Editing an antibody Fv against a Rhodobacterales lysozyme inhibitor

The target, a lysozyme inhibitor from Rhodobacterales, possibly a single domain of it: MMRLALIPLLATLPLAAQAEEAAFTCRFTAECYEQEACGESTFTLTADLANERIATEFGDLIVVAVKREPGIKTLFATGEGAEYLMSVTPQGARLSSQLNKGPEVLTYFGACEGAFE

The starting Fv: VH: DVQLQESGPSLVKPSQTLSLTCSVTGDSIKSGAWSWIRKFPGNRLEYMGYVNFKGITRYNPSLKSRISITRDTSKNQYYLDLNSVTTEDTATYYCANGGLAYWGQGTLVTVSA VL: DIVLTQSPATLSVTPGNSVSLSCRASQSVYSFLHWYQQKSHESPRLLIKYADERASGIPSRFRGRGRGTRFRLSINSVETEDFGMYFCQQNSRSPLTFGGGTKLEIK

Computed backbone of the complex, before any changes:
């Protein structure tokens, strides 16, 4: 009496079914130059981490590295006259830019939408 | 090797909508930001606004609700609509990438009765 | 809006001589100041980005300097191909703004 072992056919889906990380938009309402008093900002950007790009009205930035943790994304990007460190949480975002004409720092305060869907 | 080319009418009557097309080759508008700029008689340049790869727009406040920038990614084109034009909107219109490094050749639009 | 004031409005020069063009911002634009050349019947050409960085393919006779509110474009040993309009442009704050231009013409 032969028992045929039912090998479960593993449904190996093609890798093409993976979803890309959604792009997100950030709006910054304050900017601070060095130790000077902070001023109003209207700076906005759209981050496309899946394609390692950030779009701004001033040009594209290249994303060099991203650290992804539960509740926080931290990225390093370059371009448009500076290097950038940005951290994004559901409560807000901070963008520190190190100007190529340095050492000088320009810091932005704001929030992002769509980073934690 | 990025190239931008403006197209549209060269004459528009007052109160009508000015509509222009920018055709992009050598890059995809599914990435980055894409701008419109105009140059008035007398050499004054004005940044009008942009649309980015997610369809998000930002406009010069001087144009208020008269301006609309849209895109068609399937044609790799983006568009300018400027409503309720007057003779003061007579200018050469340029499309450009977000960093303003690559510009179209420009198209003169005259607004007159 | 940030106002960029260029001077002089017109600058006449004999080829081979050197010139300097000024751009003044109504408030600090840090280093976010760029220079464009526009010849007759051509579109603007990016020359200098971020105050002093030459764009790709721009000859070394073009030099930018400045920070904050005061910027200069120098052209060492002007060539006949250099005549035309020169504009400064800031991208420190929205909306982006341009200066009124300096016309460089043959003396």
């Amino acid at each position: 009496m032969m028992r045929l072992a039912l090998i479960p056919l593993l449904a190996t889906l093609p890798l093409a079914a993976q979803a890309e990380e959604a792009a997100f938009t950030c709006r910054f309402t304050a900017e601070c130059y060095e130790q000077e008093a902070c001023g109003e900002s209207t700076f906005t950007l759209t981050a496309d981490l899946a394609n390692e790009r950030i779009a701004t009205e001033f040009g594209d930035l290249i994303v060099v590295a991203v650290k992804r943790e539960p509740g926080i994304k931290t990225l390093f990007a370059t371009g448009e006259g500076a290097e950038y460190l940005m951290s994004v949480t559901p409560q807000g975002a901070r963008l520190s830019s190190q100007l190529n004409k340095g050492p000088e720092v320009l810091t932005y305060f704001g929030a992002c939408e769509g980073a934690f869907e | 090797d990025v190239q931008l080319q403006e197209s549209g009418p060269s004459l528009v009557k007052p109160s009508q909508t000015l509509s222009l097309t920018c055709s992009v080759t050598g890059d995809s508008i599914k990435s980055g930001a894409w701008s419109w700029i105009r140059k008035f008689p007398g050499n004054r340049l004005e940044y009008m606004g942009y649309v980015n790869f997610k369809g998000i727009t930002r406009y010069n406040p001087s144009l208020k609700s008269r301006i609309s920038i849209t895109r068609d990614t399937s044609k790799n084109q983006y568009y300018l609509d400027l409503n309720s034009v007057t003779t003061e909107d007579t200018a050469t219109y340029y499309c450009a990438n977000g960093g303003l490094a690559y510009w179209g050749q420009g198209t003169l639009v005259t607004v007159s009765a | 809006d940030i106002v960029l004031t260029q001077s002089p409005a017109t600058l006449s020069v004999t080829p081979g001589n050197s010139v300097s063009l000024s751009c003044r911002a109504s408030q600090s634009v840090y280093s976010f100041l760029h220079w464009y050349q526009q010849k007759s019947h051509e579109s603007p050409r990016l020359l200098i980005k971020y105050a002093d960085e030459r764009a790709s393919g721009i000859p070394s006779r073009f030099r930018g300097r400045g920070r904050g509110t005061r910027f200069r474009l120098s052209i060492n040993s002007v060539e006949t191909e250099d005549f035309g309009m020169y504009f400064c442009q800031q991208n420190s704050r929205s909306p982006l703004t341009f200066g009124g231009g300096t016309k460089l013409e043959i003396k």

The site spans strands and loops, mixing acidic residues such as Glu57 and Glu80 with threonines and the hydrophobic Phe58, Leu99 and Leu106. Binder residues are marked HC (heavy chain) or LC (light chain) and numbered sequentially along each; unmarked residues are the target's. All structures and binding effects here are model predictions, not experimental measurements. Each candidate is compared with the parent, the best design so far.

What follows from changing HC Tyr50 to Ser and LC Tyr30 to Asn? The first, in CDR-H2, hydrogen-bonds to Thr44 and touches Glu57; the second, in CDR-L1, rests against Tyr33 and Leu106. The calculation disfavors the candidate and finds no reliable pose. Small polar groups probably cannot cover what the rings did, though either edit could be responsible.

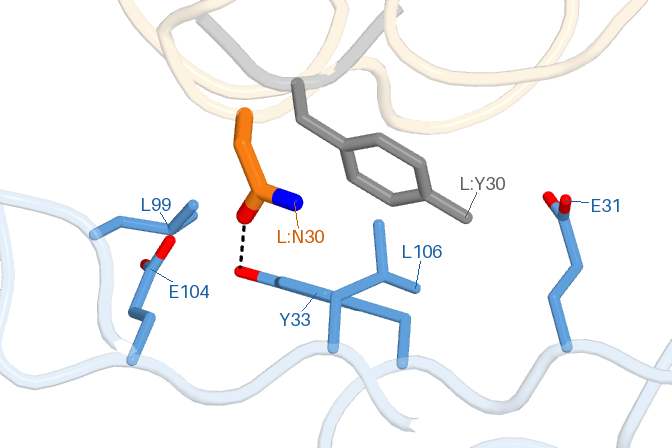
LC Tyr30 to Asn near Tyr33, Leu99 and Leu106, with the old side chain gray, the new one orange and target residues blue. The close-ups each come from a single predicted structure, whose polar contacts are dashed; the text counts only contacts that most of the models share.

How does the Fv fare with HC Phe53 to Val, LC Tyr50 to Leu and LC Ser94 to Asp? HC Phe53 lies across Ala23, Thr46, Asp48 and Ala55, LC Tyr50 hydrogen-bonds to Glu80 and contacts Gly81, and LC Ser94 grazes Thr42 and Glu57. The candidate comes out behind in the prediction, its placement uncertain. Lost rings or a new carboxylate near Glu57 could each be the cause.

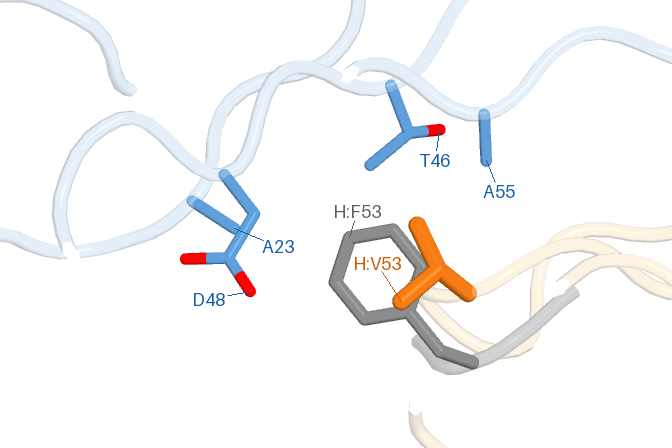
HC Phe53 to Val, overlaid on the parent's pose, with Ala23, Thr46, Asp48 and Ala55.

What about LC Tyr50 to Arg alone? This CDR-L2 tyrosine hydrogen-bonds to both the side chain and backbone of Glu80. The candidate is less likely to bind, by the model, and has no dependable pose. Arginine could pair with glutamate, but apparently cannot replace a flat ring lying against Glu80 and Gly81.

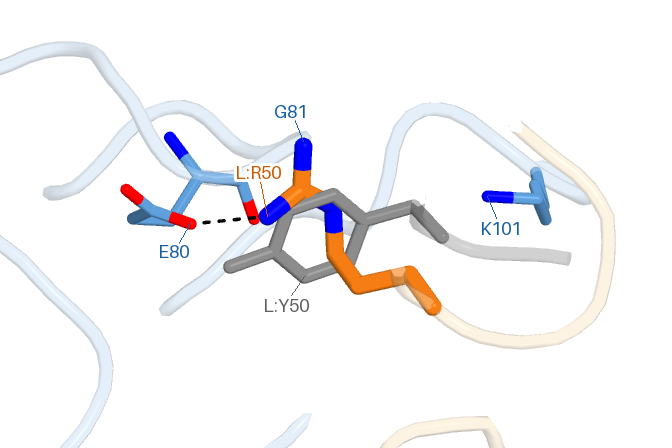
LC Tyr50 to Arg beside Glu80, Gly81 and Lys101.

Suppose HC Tyr50 to Ser is paired with LC Ser31 to Pro? The old residues meet Thr44 and Glu57, and Lys101, respectively. The pair is expected to reduce affinity, and the pose is again unresolved. Suspicion falls on the recurring tyrosine loss, but proline may also distort CDR-L1.

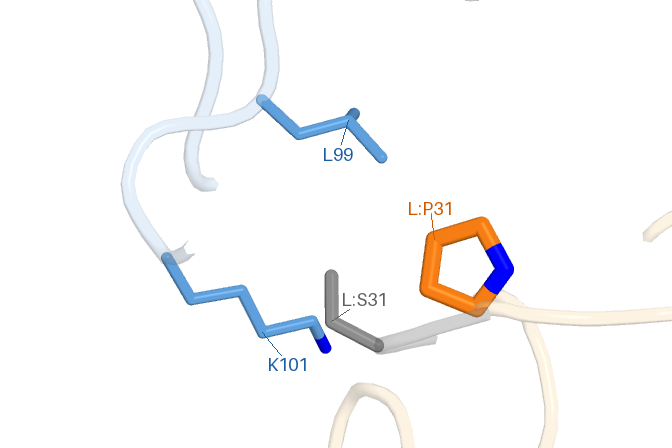
LC Ser31 to Pro near Leu99 and Lys101.

What do HC Phe53 to Leu and LC Ser31 to Asn do? The ring covers the patch from Ala23 to Ala55, and the serine touches Lys101. The prediction is about level with the parent, which stays. Both edits keep the side chain's general character, but without a trustworthy pose, contacts cannot explain the tie.

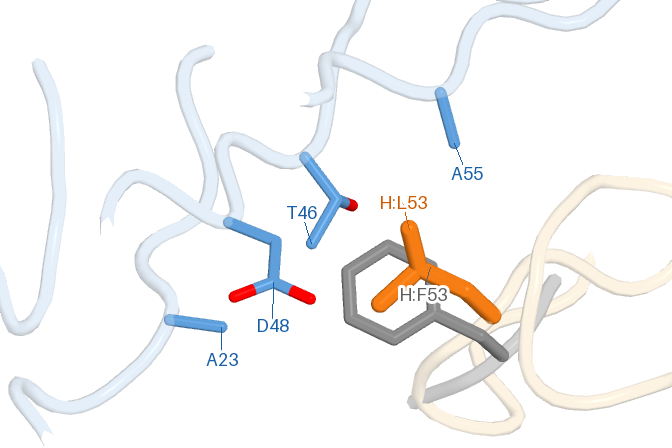
HC Phe53 to Leu, overlaid on the parent's pose, with Ala23, Thr46, Asp48 and Ala55.

In CDR-L3, what comes of LC Asn91 to Arg and LC Ser92 to Ala? The asparagine contacts Phe58, while the serine has no lasting partner. The calculation favors this candidate, which becomes the parent. LC Arg91 still lies against Phe58, hydrogen-bonds to its backbone and forms a salt bridge with Glu80. LC Ala92 only brushes the target, so the long, positive arginine is the likelier contributor, although it is not tested alone.

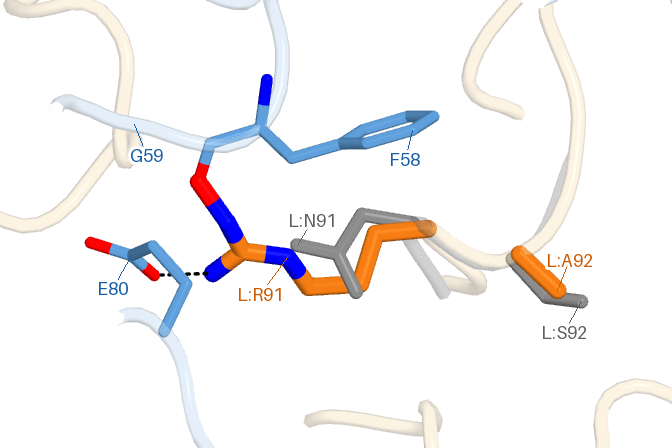
LC Asn91 to Arg and LC Ser92 to Ala, with Phe58, Gly59 and Glu80.

How do HC Asn52 to Asp and HC Ile56 to Val compare? In this parent the asparagine hydrogen-bonds to Thr46, and the isoleucine skims Thr25 and Thr46. The candidate comes out ahead in the prediction, and both edits are kept. HC Asp52 retains the bond and sits more snugly against Thr46, while HC Val56 stays peripheral. A carboxylate may accept the threonine's hydrogen bond better, but the contacts change little.

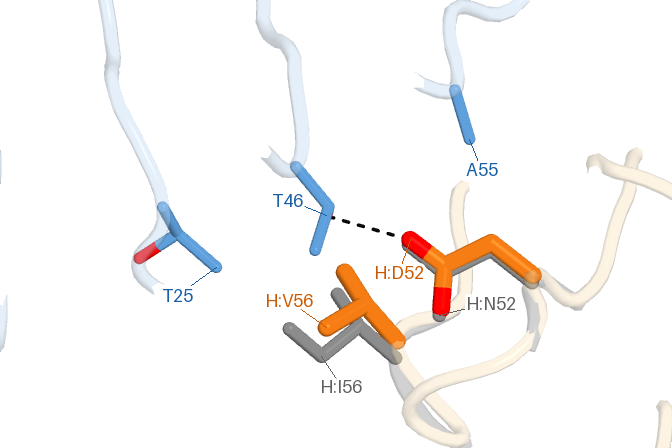
HC Asn52 to Asp and HC Ile56 to Val, with Thr25, Thr46 and Ala55.

What if HC Val56 to Ile joins HC Arg58 to Ala and HC Ala101 to Gly? The valine is marginal, the arginine hydrogen-bonds to Thr42 and Thr44, and the alanine has no steady contact. Together they are expected to reduce affinity. HC Ile56 reaches Thr25, but HC Ala58 and HC Gly101 engage nothing. Losing the arginine's hydrogen bonds plausibly outweighs that small gain.

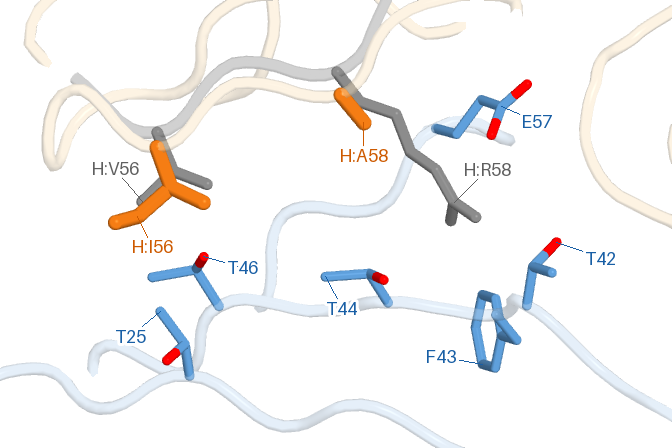
HC Arg58 to Ala and HC Val56 to Ile, with Thr25, Thr42, Thr44 and Glu57.

Where do HC Ala33 to Lys and LC Arg93 to Gly lead? The alanine's backbone hydrogen-bonds to Asp60, and the arginine pairs with Glu31. By the model, this candidate is less likely to bind. The Fv adopts a different pose, with HC Lys33 against Phe58 and LC Gly93 faintly touching Thr56 and Glu57. Added bulk or the missing salt bridge might dislodge it.

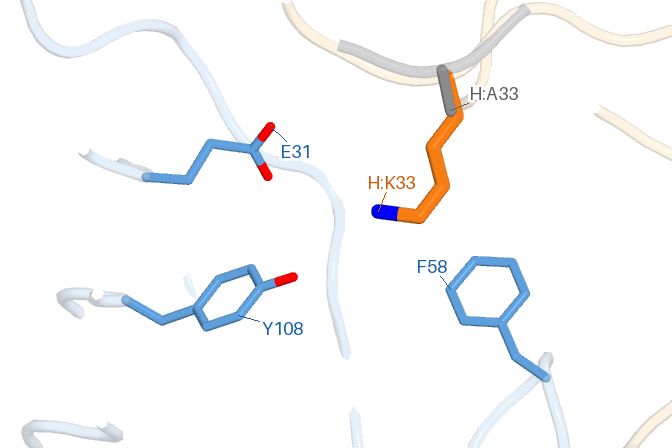
HC Ala33 to Lys, with the parent overlaid on the new pose, near Glu31, Phe58 and Tyr108.

What is the effect of HC Ser31 to Tyr, HC Asp52 to Trp and HC Lys54 to Arg? The serine grazes Arg53, the aspartate bonds to Thr46, and the lysine lies along Ala23 and Thr46. The calculation disfavors the trio. HC Trp52 spreads from Thr46 to Asp60, HC Arg54 pairs with Glu20 and Asp48, and HC Tyr31 finds no partner. However, HC Phe53 leaves Ala23, Thr46 and Ala55, suggesting that the new contacts displace a better fit.

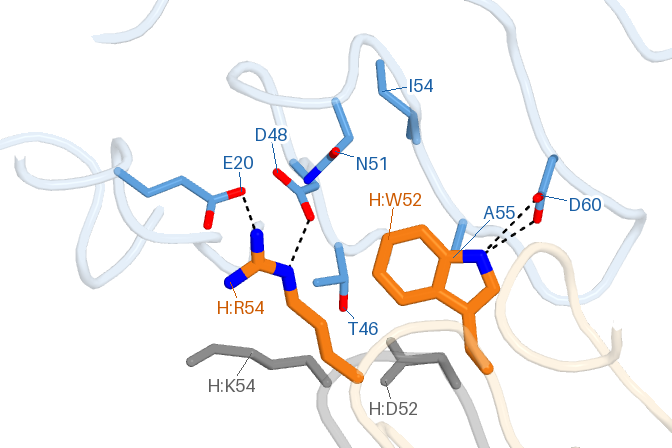
HC Asp52 to Trp and HC Lys54 to Arg, with Glu20, Thr46, Asp48, Ala55 and Asp60.

And HC Gly99 to Tyr, in CDR-H3? The glycine lightly touches Phe58, Gly59 and Glu80. This candidate falls behind in the prediction. The ring contacts Gly59, Asp60 and Glu80 and hydrogen-bonds to the Asp60 backbone, but HC Phe53 loses Ala23. The bulk may shift the heavy chain at a cost the added contacts do not repay.

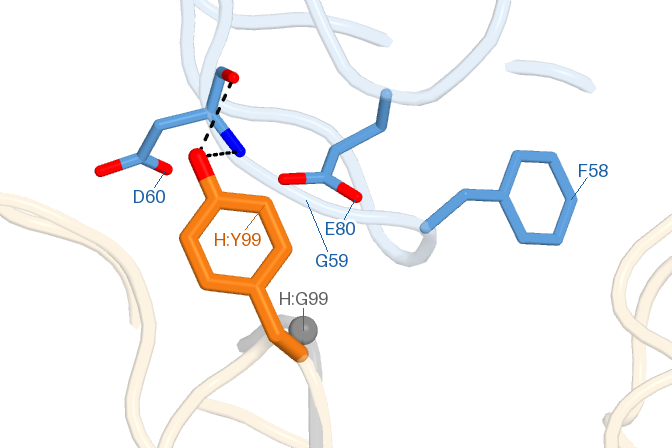
HC Gly99 to Tyr among Phe58, Gly59, Asp60 and Glu80.

What results from HC Leu100 to Lys, LC Ser94 to Ala and LC Leu96 to Ile? HC Leu100 has no regular contact, LC Ser94 now hydrogen-bonds to Glu57, and LC Leu96 touches Glu57 and Phe58, its backbone bonding to Glu57. The set is expected to enhance affinity and is carried forward. LC Ile96 preserves those contacts, LC Ala94 gives up its bond, and HC Lys100 stays unengaged. Elsewhere, salt bridges form from HC Arg58 to Glu57 and from LC Glu53 to Lys101. The benefit may therefore be indirect, and no single edit can claim it.

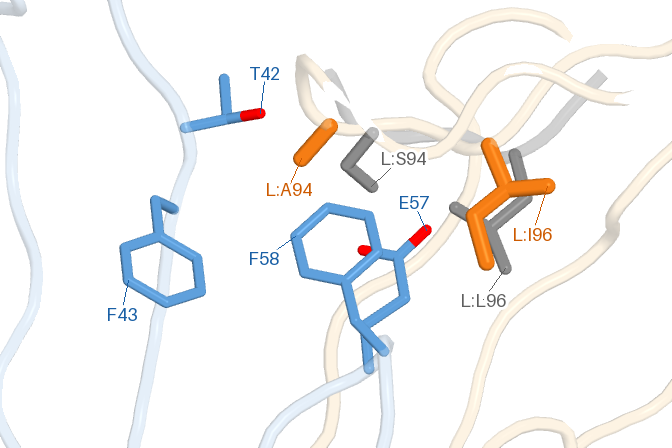
LC Leu96 to Ile and LC Ser94 to Ala, with Thr42, Glu57 and Phe58.

How does the model treat HC Phe53 to Ile with LC Ile96 to Leu? The ring still spans Ala23, Thr46, Asp48 and Ala55, and the isoleucine meets Glu57 and Phe58. It rates the candidate much less likely to bind. HC Ile53 keeps only Asp48 and Ala55, while Glu57 loses its bonds to the LC 96 backbone and HC Arg58. Earlier parents tolerated LC Leu96, so the short, branched HC Ile53 is the stronger suspect.

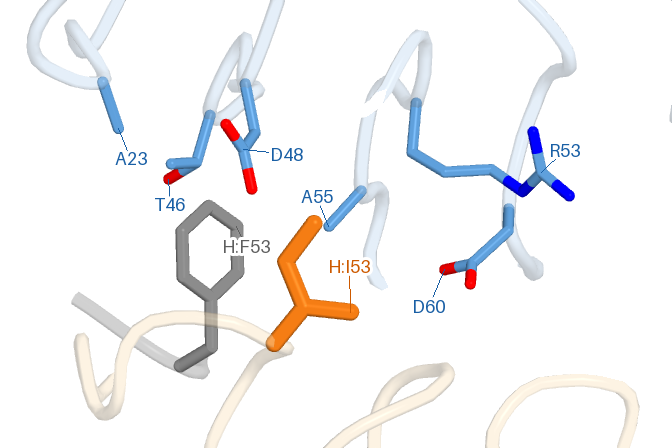
HC Phe53 to Ile near Ala23, Thr46, Asp48 and Ala55.

What happens with LC Arg93 to Glu alone? The arginine lies against Glu31 and forms a salt bridge with it. The calculation strongly disfavors the edit. The pose changes, leaving LC Glu93 in slight contact with Thr56 and Asp60. Repulsion from Glu31 is plausible, and since the glycine candidate also moved, losing the arginine probably matters in itself.

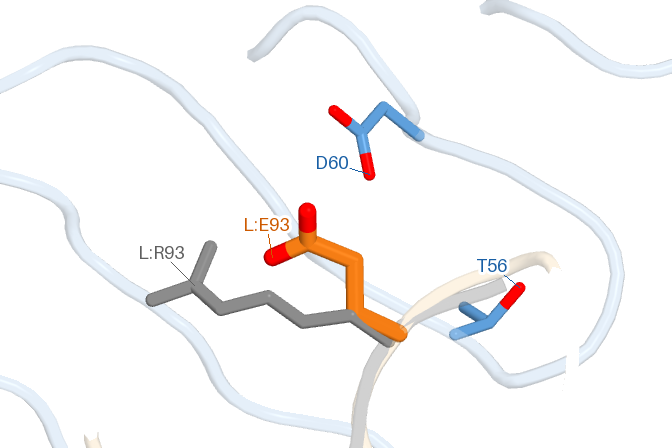
LC Arg93 to Glu, with the parent overlaid on the new pose, near Thr56 and Asp60.

What about HC Gly32 to Glu with LC Pro95 to Arg? The glycine, in CDR-H1, skims Ala55 and Asp60, and the proline skims Glu57. The candidate comes out behind in the prediction. Neither new side chain gains a firm contact, while HC Phe53 loses Ala23 and Thr46 and HC Arg58 loses its salt bridge. Either edit might unseat the heavy chain.

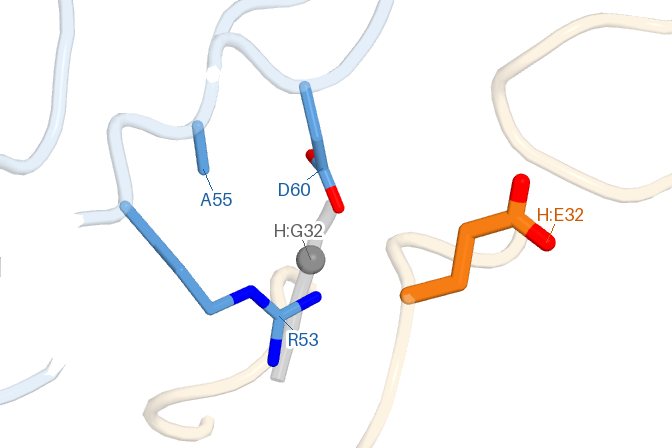
HC Gly32 to Glu near Arg53, Ala55 and Asp60.

How does HC Gly32 to Phe fare by itself, at that same light contact with Ala55 and Asp60? It is expected to reduce affinity. The ring merely grazes Asp60, and the same HC Phe53 and HC Arg58 contacts disappear. With acidic and aromatic replacements acting alike, the position probably needs glycine's small size or backbone freedom.

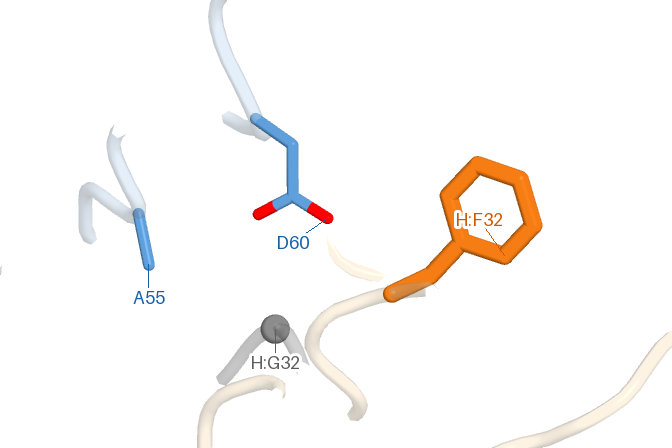
HC Gly32 to Phe near Ala55 and Asp60.

What does HC Gly98 to Val do? This CDR-H3 glycine makes only glancing contact with Phe58. The calculation favors the edit, and it is kept. The valine just brushes Glu57 and Phe58, but LC Tyr30 gains Glu104, and LC Arg93 now rests against Tyr33 and hydrogen-bonds to it. Valine may steady the loop, though its own contacts do not explain the gain.

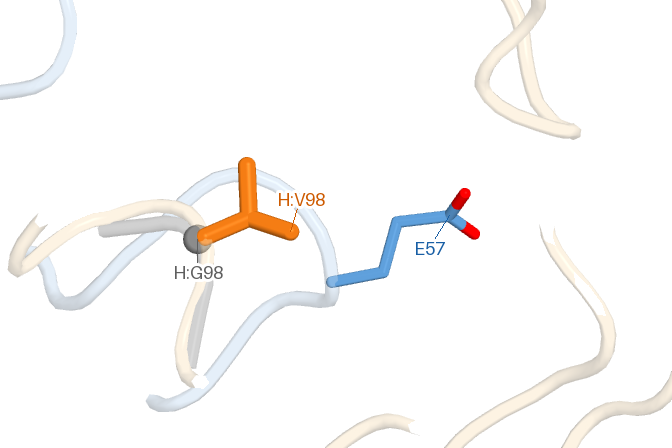
HC Gly98 to Val near Glu57.

This candidate is the best overall, far ahead of the start in the prediction and with a confidently modelled interface. It carries HC Asp52, HC Val56, HC Val98 and HC Lys100, with LC Arg91, LC Ala92, LC Ala94 and LC Ile96.

Its sequence: VH: DVQLQESGPSLVKPSQTLSLTCSVTGDSIKSGAWSWIRKFPGNRLEYMGYVDFKGVTRYNPSLKSRISITRDTSKNQYYLDLNSVTTEDTATYYCANVGKAYWGQGTLVTVSA VL: DIVLTQSPATLSVTPGNSVSLSCRASQSVYSFLHWYQQKSHESPRLLIKYADERASGIPSRFRGRGRGTRFRLSINSVETEDFGMYFCQQRARAPITFGGGTKLEIK

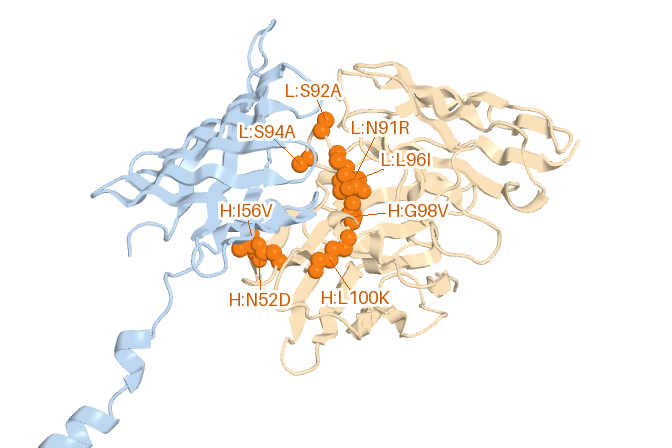
The final complex, with the target pale blue, the binder pale orange and side chains that differ from the start as orange spheres.

The predictions favor positive side chains facing this target's glutamates: HC Arg58 at Glu57, LC Arg91 at Glu80, LC Arg67 at Glu104, and LC Arg93 near Glu31 and Tyr33. Lys101 takes the opposite charge, from LC Asp52 and LC Glu53. They also favor rings at HC 53 over Ala23 and Ala55, HC 50 against Glu57, LC 50 against Glu80 and Gly81, and LC 30 and LC 32 around Leu99, although only LC 50 is edited alone and LC 32 is never varied. A compact hydrogen-bond acceptor at HC 52 suits Thr46, and aliphatic side chains at LC 96 and HC 98 suit the surroundings of Phe58.

By the model, the things to avoid are an acid at LC 93, arginine at LC 50, large side chains at HC 32 or HC 99, and extra contacts that pull HC Phe53 off its patch.